The target is the plasmid maintenance system killer protein from endosymbiont GvMRE of Glomus versiforme, and the binder is a nanobody.

Target sequence: MTAKKLFKDKDTEKVWNRIFVKKWSPSLQKKAWEEMTTLFAFAANLNQLKTIFGTDLEKLKGRRQGQHSIRVNDQFRLCFIWETGKVYQVELVDYHKERK

Starting binder sequence: QVQLVESGGGLVQAGGTLKLSCAASGSTSSIILMAWYRQAPGKQRELVASIDSGGDTFYADSVKGRFTISKDNAENTLYLRMNSLKPEDTAVYYCKAILRLRGERYQYWGQGTQVTVSS

Predicted complex (target, then binder):
Amino acid sequence: MTAKKLFKDKDTEKVWNRIFVKKWSPSLQKKAWEEMTTLFAFAANLNQLKTIFGTDLEKLKGRRQGQHSIRVNDQFRLCFIWETGKVYQVELVDYHKERK
Amino acid sequence: QVQLVESGGGLVQAGGTLKLSCAASGSTSSIILMAWYRQAPGKQRELVASIDSGGDTFYADSVKGRFTISKDNAENTLYLRMNSLKPEDTAVYYCKAILRLRGERYQYWGQGTQVTVSS
């Protein structure tokens, strides 16, 4: 049985731990950390999660069906699996470059 | 655009009570949610309680029934009444505000107030 991981990749985990990731700007990493702080805190409270994120939260389609995303800025999103009030496989994604 | 100042922390014996305050100033009409987080040494910052602009509240399981969040909208002040305090409640407590302004979200933190619960 494969355990569900909180982060999909090490770079996103570094951002959560406030460890600098060279390929991303400091402002992106600060914003992504702030969004993760909110996402993790409110994952079990769908009503407040929707109130906070509004239209920045969306359910994904296509290759990412079964995932959600939160807009971080005009170029980047946090993608994740959301099940039964829990968040898994969190990934900071450049959606302009995403090919599926 | 929002400044948050916490107060009311201190040293208290187990079983005791404290009331934390967080005074908000600036663009306070844009606040959609306020919350108390806490961070113990060596741990990640965690949500304790929240209240949104509609008055809906949420509490972490570890504090439910012991802590009460409230907000005085006229004074733009967030409160946390902490009863039946335990040593595990020892942490720096942070006030957080989330704003929505012209479609963008902004998050602001206070500088924190120390709560120490001795056995």

The structures described here are computed, and the effects on binding, however plausible, are predictions rather than measurements.

The first candidate carried Q107H, in CDR3, and is predicted to be beneficial. In the starting design, Gln107 packed against the target's Glu34 and hydrogen-bonded to its Thr38. His107 gave up the Thr38 bond, packed against both Glu34 and Glu35, and hydrogen-bonded to Glu35. Histidine can carry some positive charge, which probably suits this acidic pair. Q107H became part of the running best.

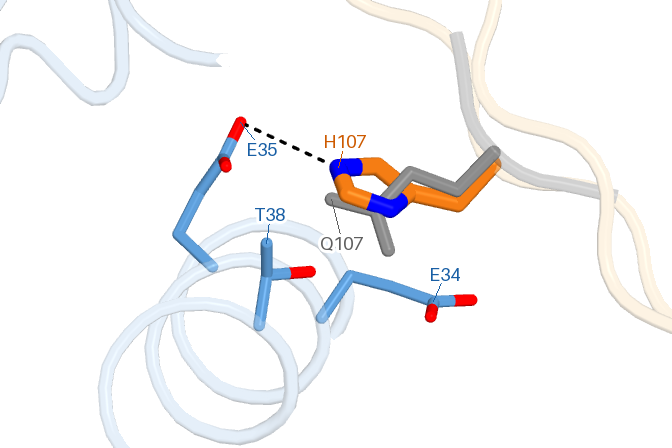
Q107H, with the old side chain in gray, the new one in orange, and the target's Glu34, Glu35 and Thr38 in blue. These views use one predicted model apiece and draw its polar contacts as dashes; the text goes by what most predictions agree on, which may be fewer bonds.

Next came I98A + R100Y, two CDR3 mutations tested together and predicted to be deleterious. Ile98 had packed on the target's Ile52, while Ala98 made no steady contact. Arg100 had formed a salt bridge with the target's Asp56 and hydrogen bonds to the backbone of Ile52 and Phe53; Tyr100 only grazed Thr55. The likely reason is lost greasy contact on one side and lost charge pairing on the other, but the pair cannot say which mattered more. The running best stayed as it was.

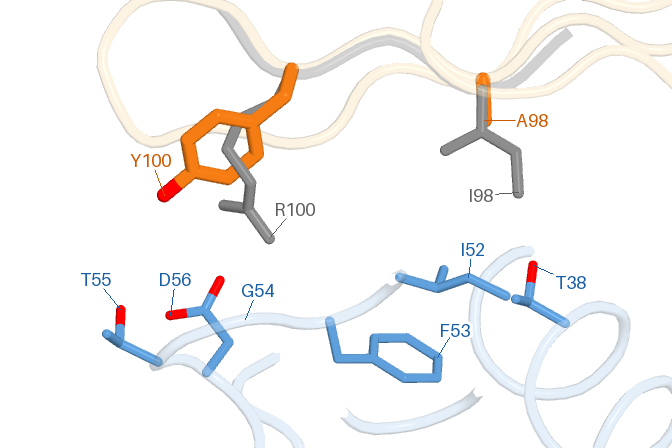
I98A + R100Y, shown with the target's Thr38, Ile52, Phe53, Gly54, Thr55 and Asp56.

R105Y, also in CDR3, is predicted to be strongly deleterious. Arg105 sat among many partners: salt bridges to the target's Glu35 and Asp56, packing on Ile52, Phe53 and Asp56, a side-chain hydrogen bond to the backbone of Arg71, and a bond from its own backbone to Lys31. Tyr105 could not be placed with confidence. Tyrosine is large enough to fill space but has no positive charge to offer two acids, which probably explains much of the loss. The mutation was dropped.

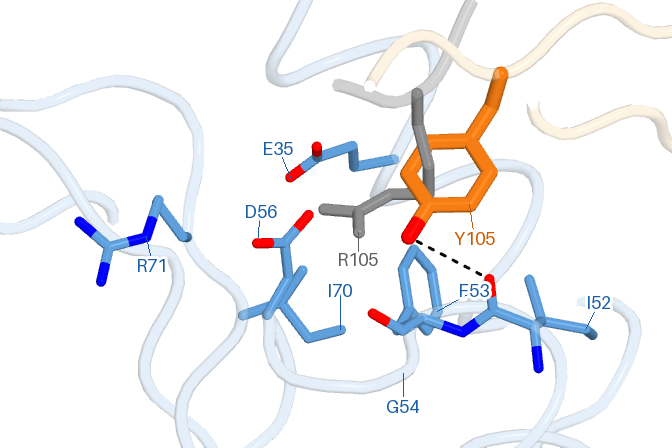
R105Y, shown with the target's Glu35, Ile52, Phe53, Gly54, Asp56, Ile70 and Arg71.

The mutation D56N, in the binder's CDR2, is predicted to be neutral. Asp56 had reached the target's Gln48 through a backbone hydrogen bond, and Asn56 merely brushed against that residue. Since its side chain had no steady role before the change, swapping an acid for its similarly sized amide probably had little to disturb. It was not carried forward.

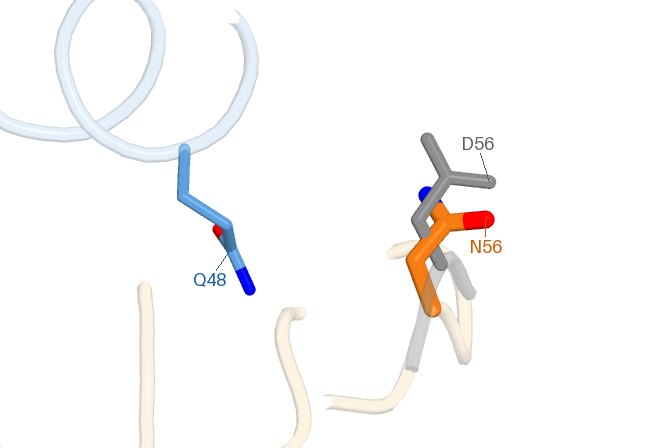
D56N in CDR2, shown with the target's Gln48.

G54D + F58T changed two CDR2 positions, and the pair is predicted to be beneficial. Residue 54 made no steady contact with the target before or after. At 58, Phe had packed on the target's Asn45, whereas Thr58 packed on Phe42 and hydrogen-bonded to Gln48. A small side chain with a hydroxyl group may fit this mixed greasy and polar spot better than a bulky ring, although the gain belongs to the pair, and contacts shifted elsewhere too. Both mutations joined the running best.

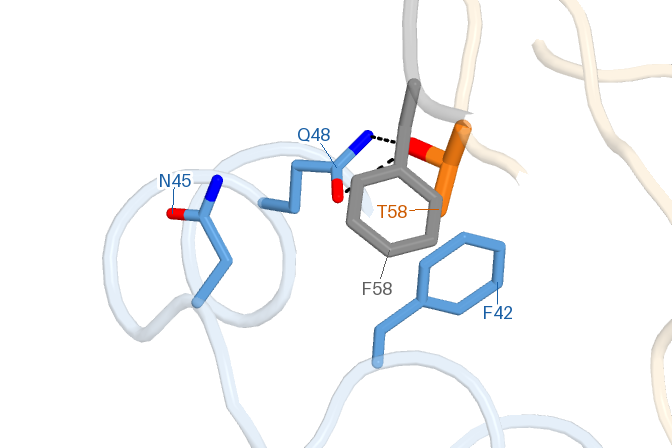
F58T in CDR2, shown with the target's Phe42, Asn45 and Gln48.

T58K + R105V is predicted to be strongly deleterious. Lys58 lost the defined contacts that Thr58 had made with the target's Phe42 and Gln48, and Val105 replaced the arginine that paired with Glu35 and Asp56. Neither new side chain had a confident position. Valine is short and uncharged, so it cannot pair with those acids, and this probably accounts for part of the damage; the share due to Lys58 is unknown. The running best was kept.

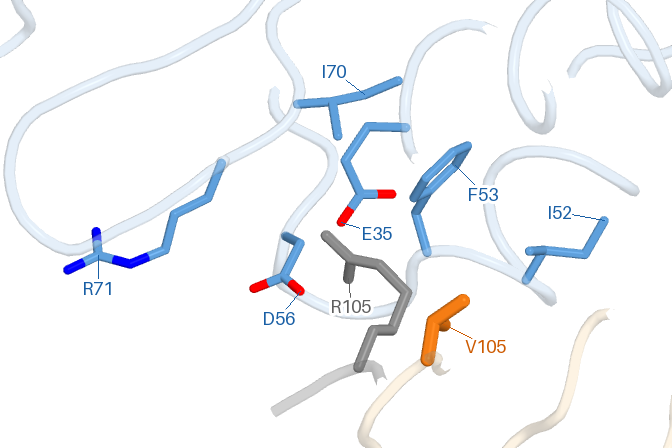
R105V in CDR3, shown with the target's Glu35, Ile52, Phe53, Asp56, Ile70 and Arg71.

With T58N alone, the candidate is predicted to be neutral. Thr58's packing on the target's Phe42 and its hydrogen bond to Gln48 gave way to light touches on Ala41, Phe42 and Gln48. Asparagine is still small and polar, which may be why the position tolerated it despite the weaker contacts. With nothing gained, Thr58 stayed.

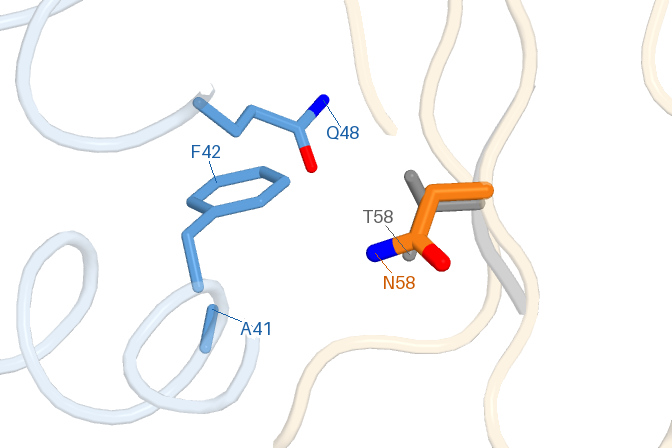
T58N in CDR2, shown with the target's Ala41, Phe42 and Gln48.

R105K is predicted to be deleterious, though less severely than R105Y. Lys105 kept the salt bridges to the target's Glu35 and Asp56 and the packing on Phe53, but lost the side-chain bond to Arg71's backbone, the backbone bond to Lys31 and the packing on Asp56. Positive charge alone therefore does not seem to be enough: arginine's broader charged group can probably serve more partners at once. Arg105 was retained.

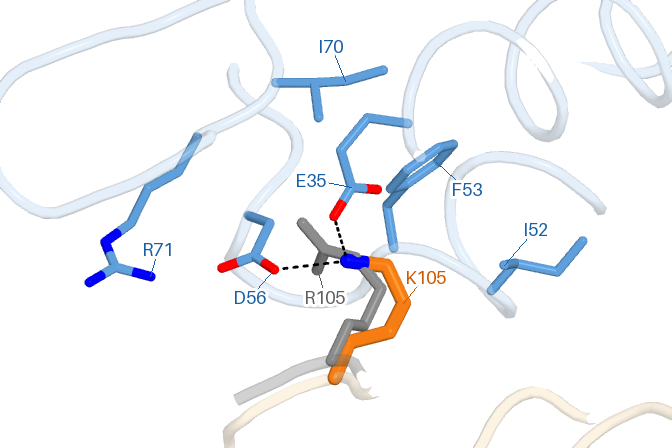
R105K in CDR3, shown with the target's Glu35, Ile52, Phe53, Asp56, Ile70 and Arg71.

The candidate I32L + R105M is predicted to be strongly deleterious. In CDR1, Leu32 still packed on the target's Ile52, much as Ile32 had. Met105 packed on Ile52 and Phe53 but lost both salt bridges and the hydrogen bonds. The binder also shifted on the target, and Gln44 let go of Trp16 and Asn17. Methionine can supply greasy contact but not charge, which is the likeliest weakness here, though the two mutations were not separated. Neither was kept.

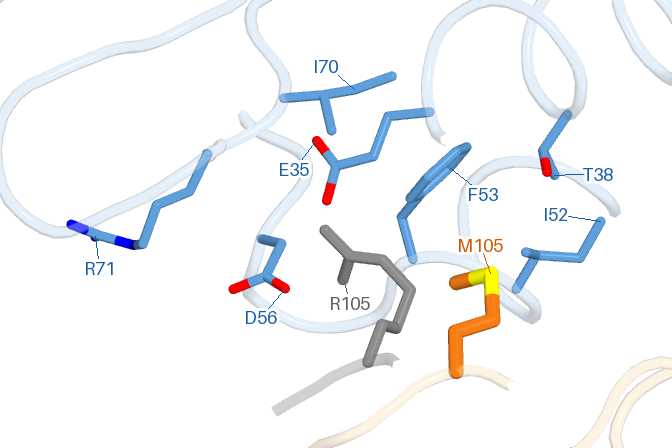
R105M in CDR3, shown with the target's Glu35, Thr38, Ile52, Phe53, Asp56, Ile70 and Arg71.

R105N on its own is predicted to be deleterious. Asn105 made one hydrogen bond, to the backbone of the target's Ile52, in place of arginine's salt bridges, packing and other bonds. His107 also lost its packing on Lys31. Asparagine is polar but short and neutral, so it probably leaves Glu35 and Asp56 without a partner. The running best did not change.

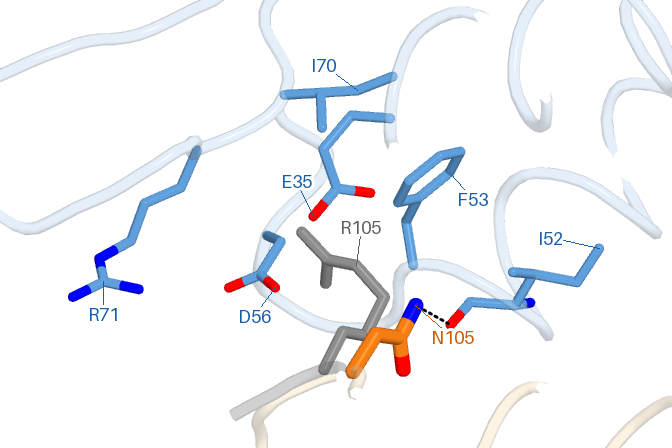
R105N in CDR3, shown with the target's Glu35, Ile52, Phe53, Asp56, Ile70 and Arg71.

For L33F + E104N, the prediction is neutral. Phe33, in CDR1, packed on the target's Phe42 and Ile52 just as Leu33 had. In CDR3, Glu104 had formed a salt bridge with Arg71 while lying near the like-charged Asp74; Asn104 kept only a hydrogen bond to Arg71. Losing an attraction and a repulsion together may roughly cancel out, but effects of the two mutations could also offset each other. Neither was adopted.

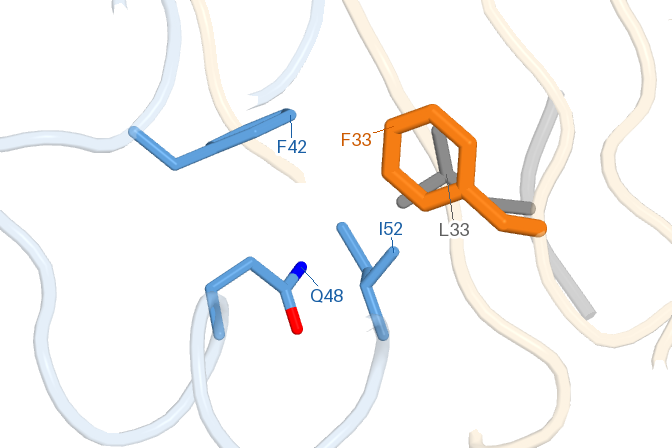
L33F in CDR1, shown with the target's Phe42, Gln48 and Ile52.

L33F + R105H is predicted to be strongly deleterious. Phe33 again packed on the target's Phe42 and Ile52. His105 hydrogen-bonded to Glu35 and Asp56 and packed on both, as well as on Phe53, but the link to Arg71's backbone and the backbone bond to Lys31 were gone. Histidine is shorter than arginine and less reliably charged, so its hold on the two acids is probably weaker. Since L33F had been part of a neutral pair, suspicion falls on R105H, without proof. The running best stood.

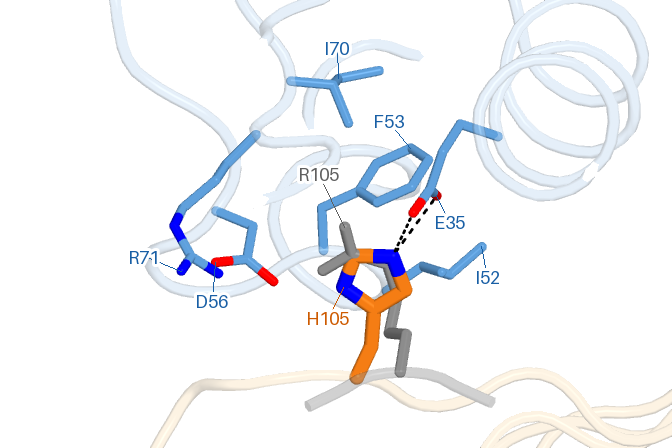
R105H in CDR3, shown with the target's Glu35, Ile52, Phe53, Asp56, Ile70 and Arg71.

Two CDR3 mutations, R100L + G103A, are together predicted to be deleterious. In this running best, Arg100's side chain hydrogen-bonded to the backbone of the target's Ile52; Leu100 made no steady contact. Residue 103 grazed Asp56 both before and after. Leucine cannot form a side-chain hydrogen bond, which probably matters here, though a contribution from G103A is not ruled out. Both were left out.

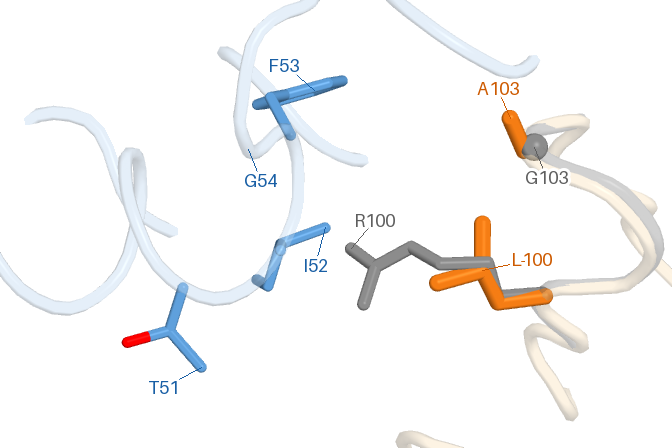
R100L + G103A, shown with the target's Thr51, Ile52, Phe53 and Gly54.

T28V + D52N is predicted to be beneficial. Residue 28, in CDR1, made no steady contact with either side chain. In CDR2, Asp52 had none either, but Asn52 hydrogen-bonded to the target's Gln48, while Thr58 lost its own bond to that residue. An amide can pair well with another amide, so Asn52 is a plausible source of the gain, though T28V was never tested apart from it. Both mutations entered the running best.

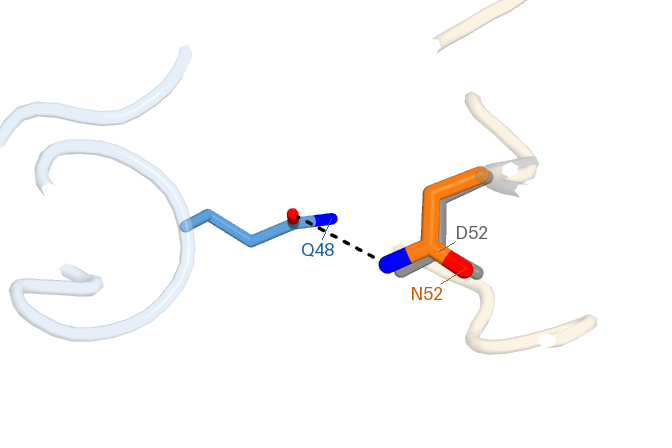
D52N in CDR2, shown with the target's Gln48.

S30A + D56I is predicted to be neutral. Residue 30, in CDR1, had no steady contact before or after, and Ile56 lost only the faint touch Asp56 had made on the target's Gln48. The bond to Gln48 passed from Asn52 back to Thr58. One polar partner replaced another, which may be why little changed. The pair was not carried forward.

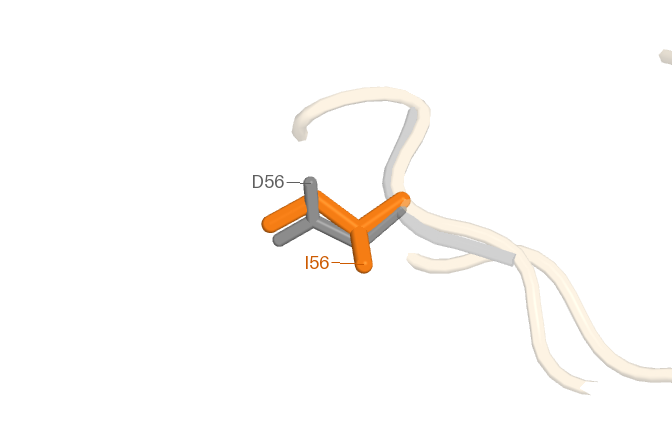
D56I in CDR2, where no target residue lies close enough to be drawn.

S50Y + R105K is predicted to be strongly deleterious. Tyr50, in CDR2, gained packing on and a hydrogen bond to the target's Gln48 and kept Ser50's contact with Phe42. Around it, however, Leu47 and Thr58 lost their packing on Phe42, and Asn52 lost its bond to Gln48. Lys105 kept its salt bridges to Glu35 and Asp56 but not arginine's other bonds. The bulky tyrosine may have crowded its neighbors, adding to the harm already predicted for R105K alone. Neither mutation was kept.

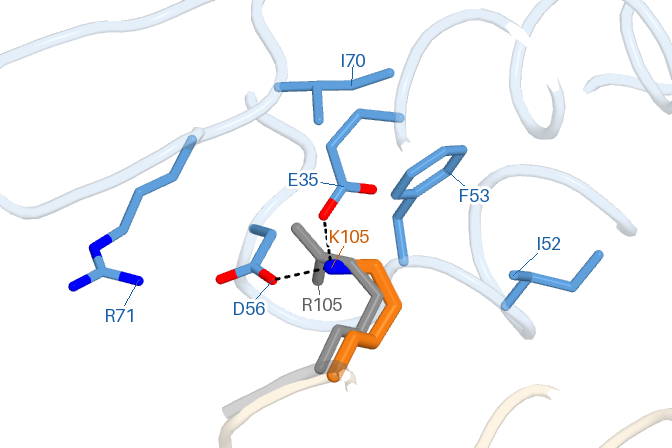
R105K in CDR3, shown with the target's Glu35, Ile52, Phe53, Asp56, Ile70 and Arg71.

R105Y was also tried on this newer running best, and there too it is predicted to be strongly deleterious. Arg105 had held all its earlier partners, including the target's Glu35, Asp56 and the backbone of Arg71, and Tyr105 again had no confident position. The improvements elsewhere evidently did not make up for the missing positive charge. Arg105 remained.

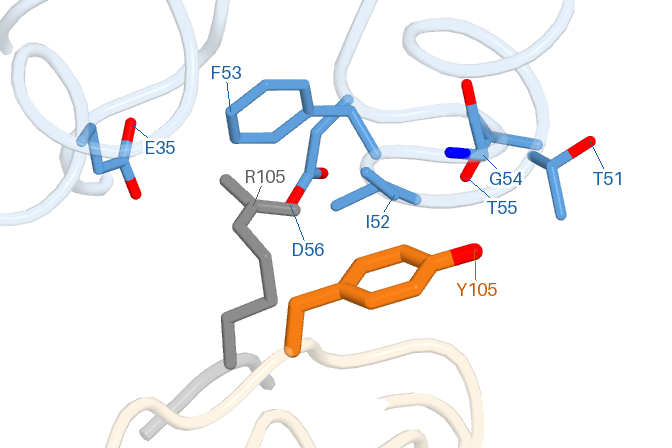
R105Y on the newer running best, shown with the target's Glu35, Thr51, Ile52, Phe53, Gly54, Thr55 and Asp56.

The best design overall combines Q107H, G54D, F58T, T28V and D52N, and is predicted to bind far better than the starting design.

Final binder sequence: QVQLVESGGGLVQAGGTLKLSCAASGSVSSIILMAWYRQAPGKQRELVASINSDGDTTYADSVKGRFTISKDNAENTLYLRMNSLKPEDTAVYYCKAILRLRGERYHYWGQGTQVTVSS

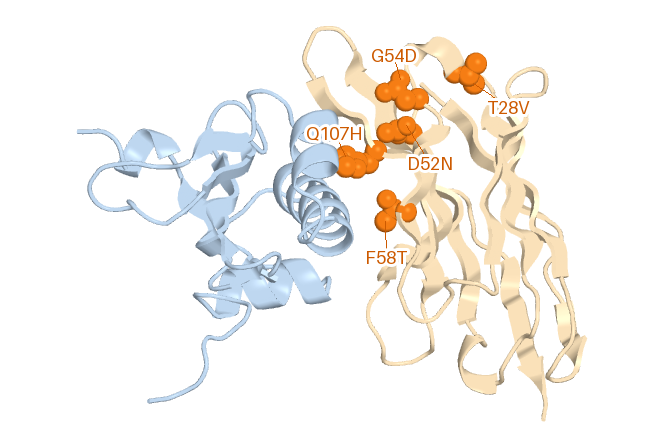
The whole final complex, with the target in pale blue, the binder in pale orange, and the side chains that differ from the start as orange spheres.

What the predictions favor most clearly is an arginine at binder position 105, placed between the target's Glu35 and Asp56 and close to Ile52, Phe53 and Arg71. Every replacement tried there came out worse, alone or in a pair. Lysine shows that charge without arginine's other contacts falls short; tyrosine, valine, methionine and asparagine lack the charge, and histidine did not make up for it. Arg100 also looks worth keeping for its bond to the backbone of Ile52, though both of its replacements were tested alongside another mutation.

Near Glu34 and Glu35, histidine at 107 is favored over glutamine. Around Phe42 and Gln48, the predictions lean toward small, polar CDR2 side chains: threonine at 58, with asparagine about as good, and asparagine at 52. Lysine at 58 and tyrosine at 50 appeared only in poor pairs, so they are cautions rather than rules. Position 33 wants a greasy side chain against Phe42, and leucine and phenylalanine both seem to serve. Position 56 of the binder appears tolerant, and so offers little to gain. Above all, avoid trading away the positive charge that faces the target's acids.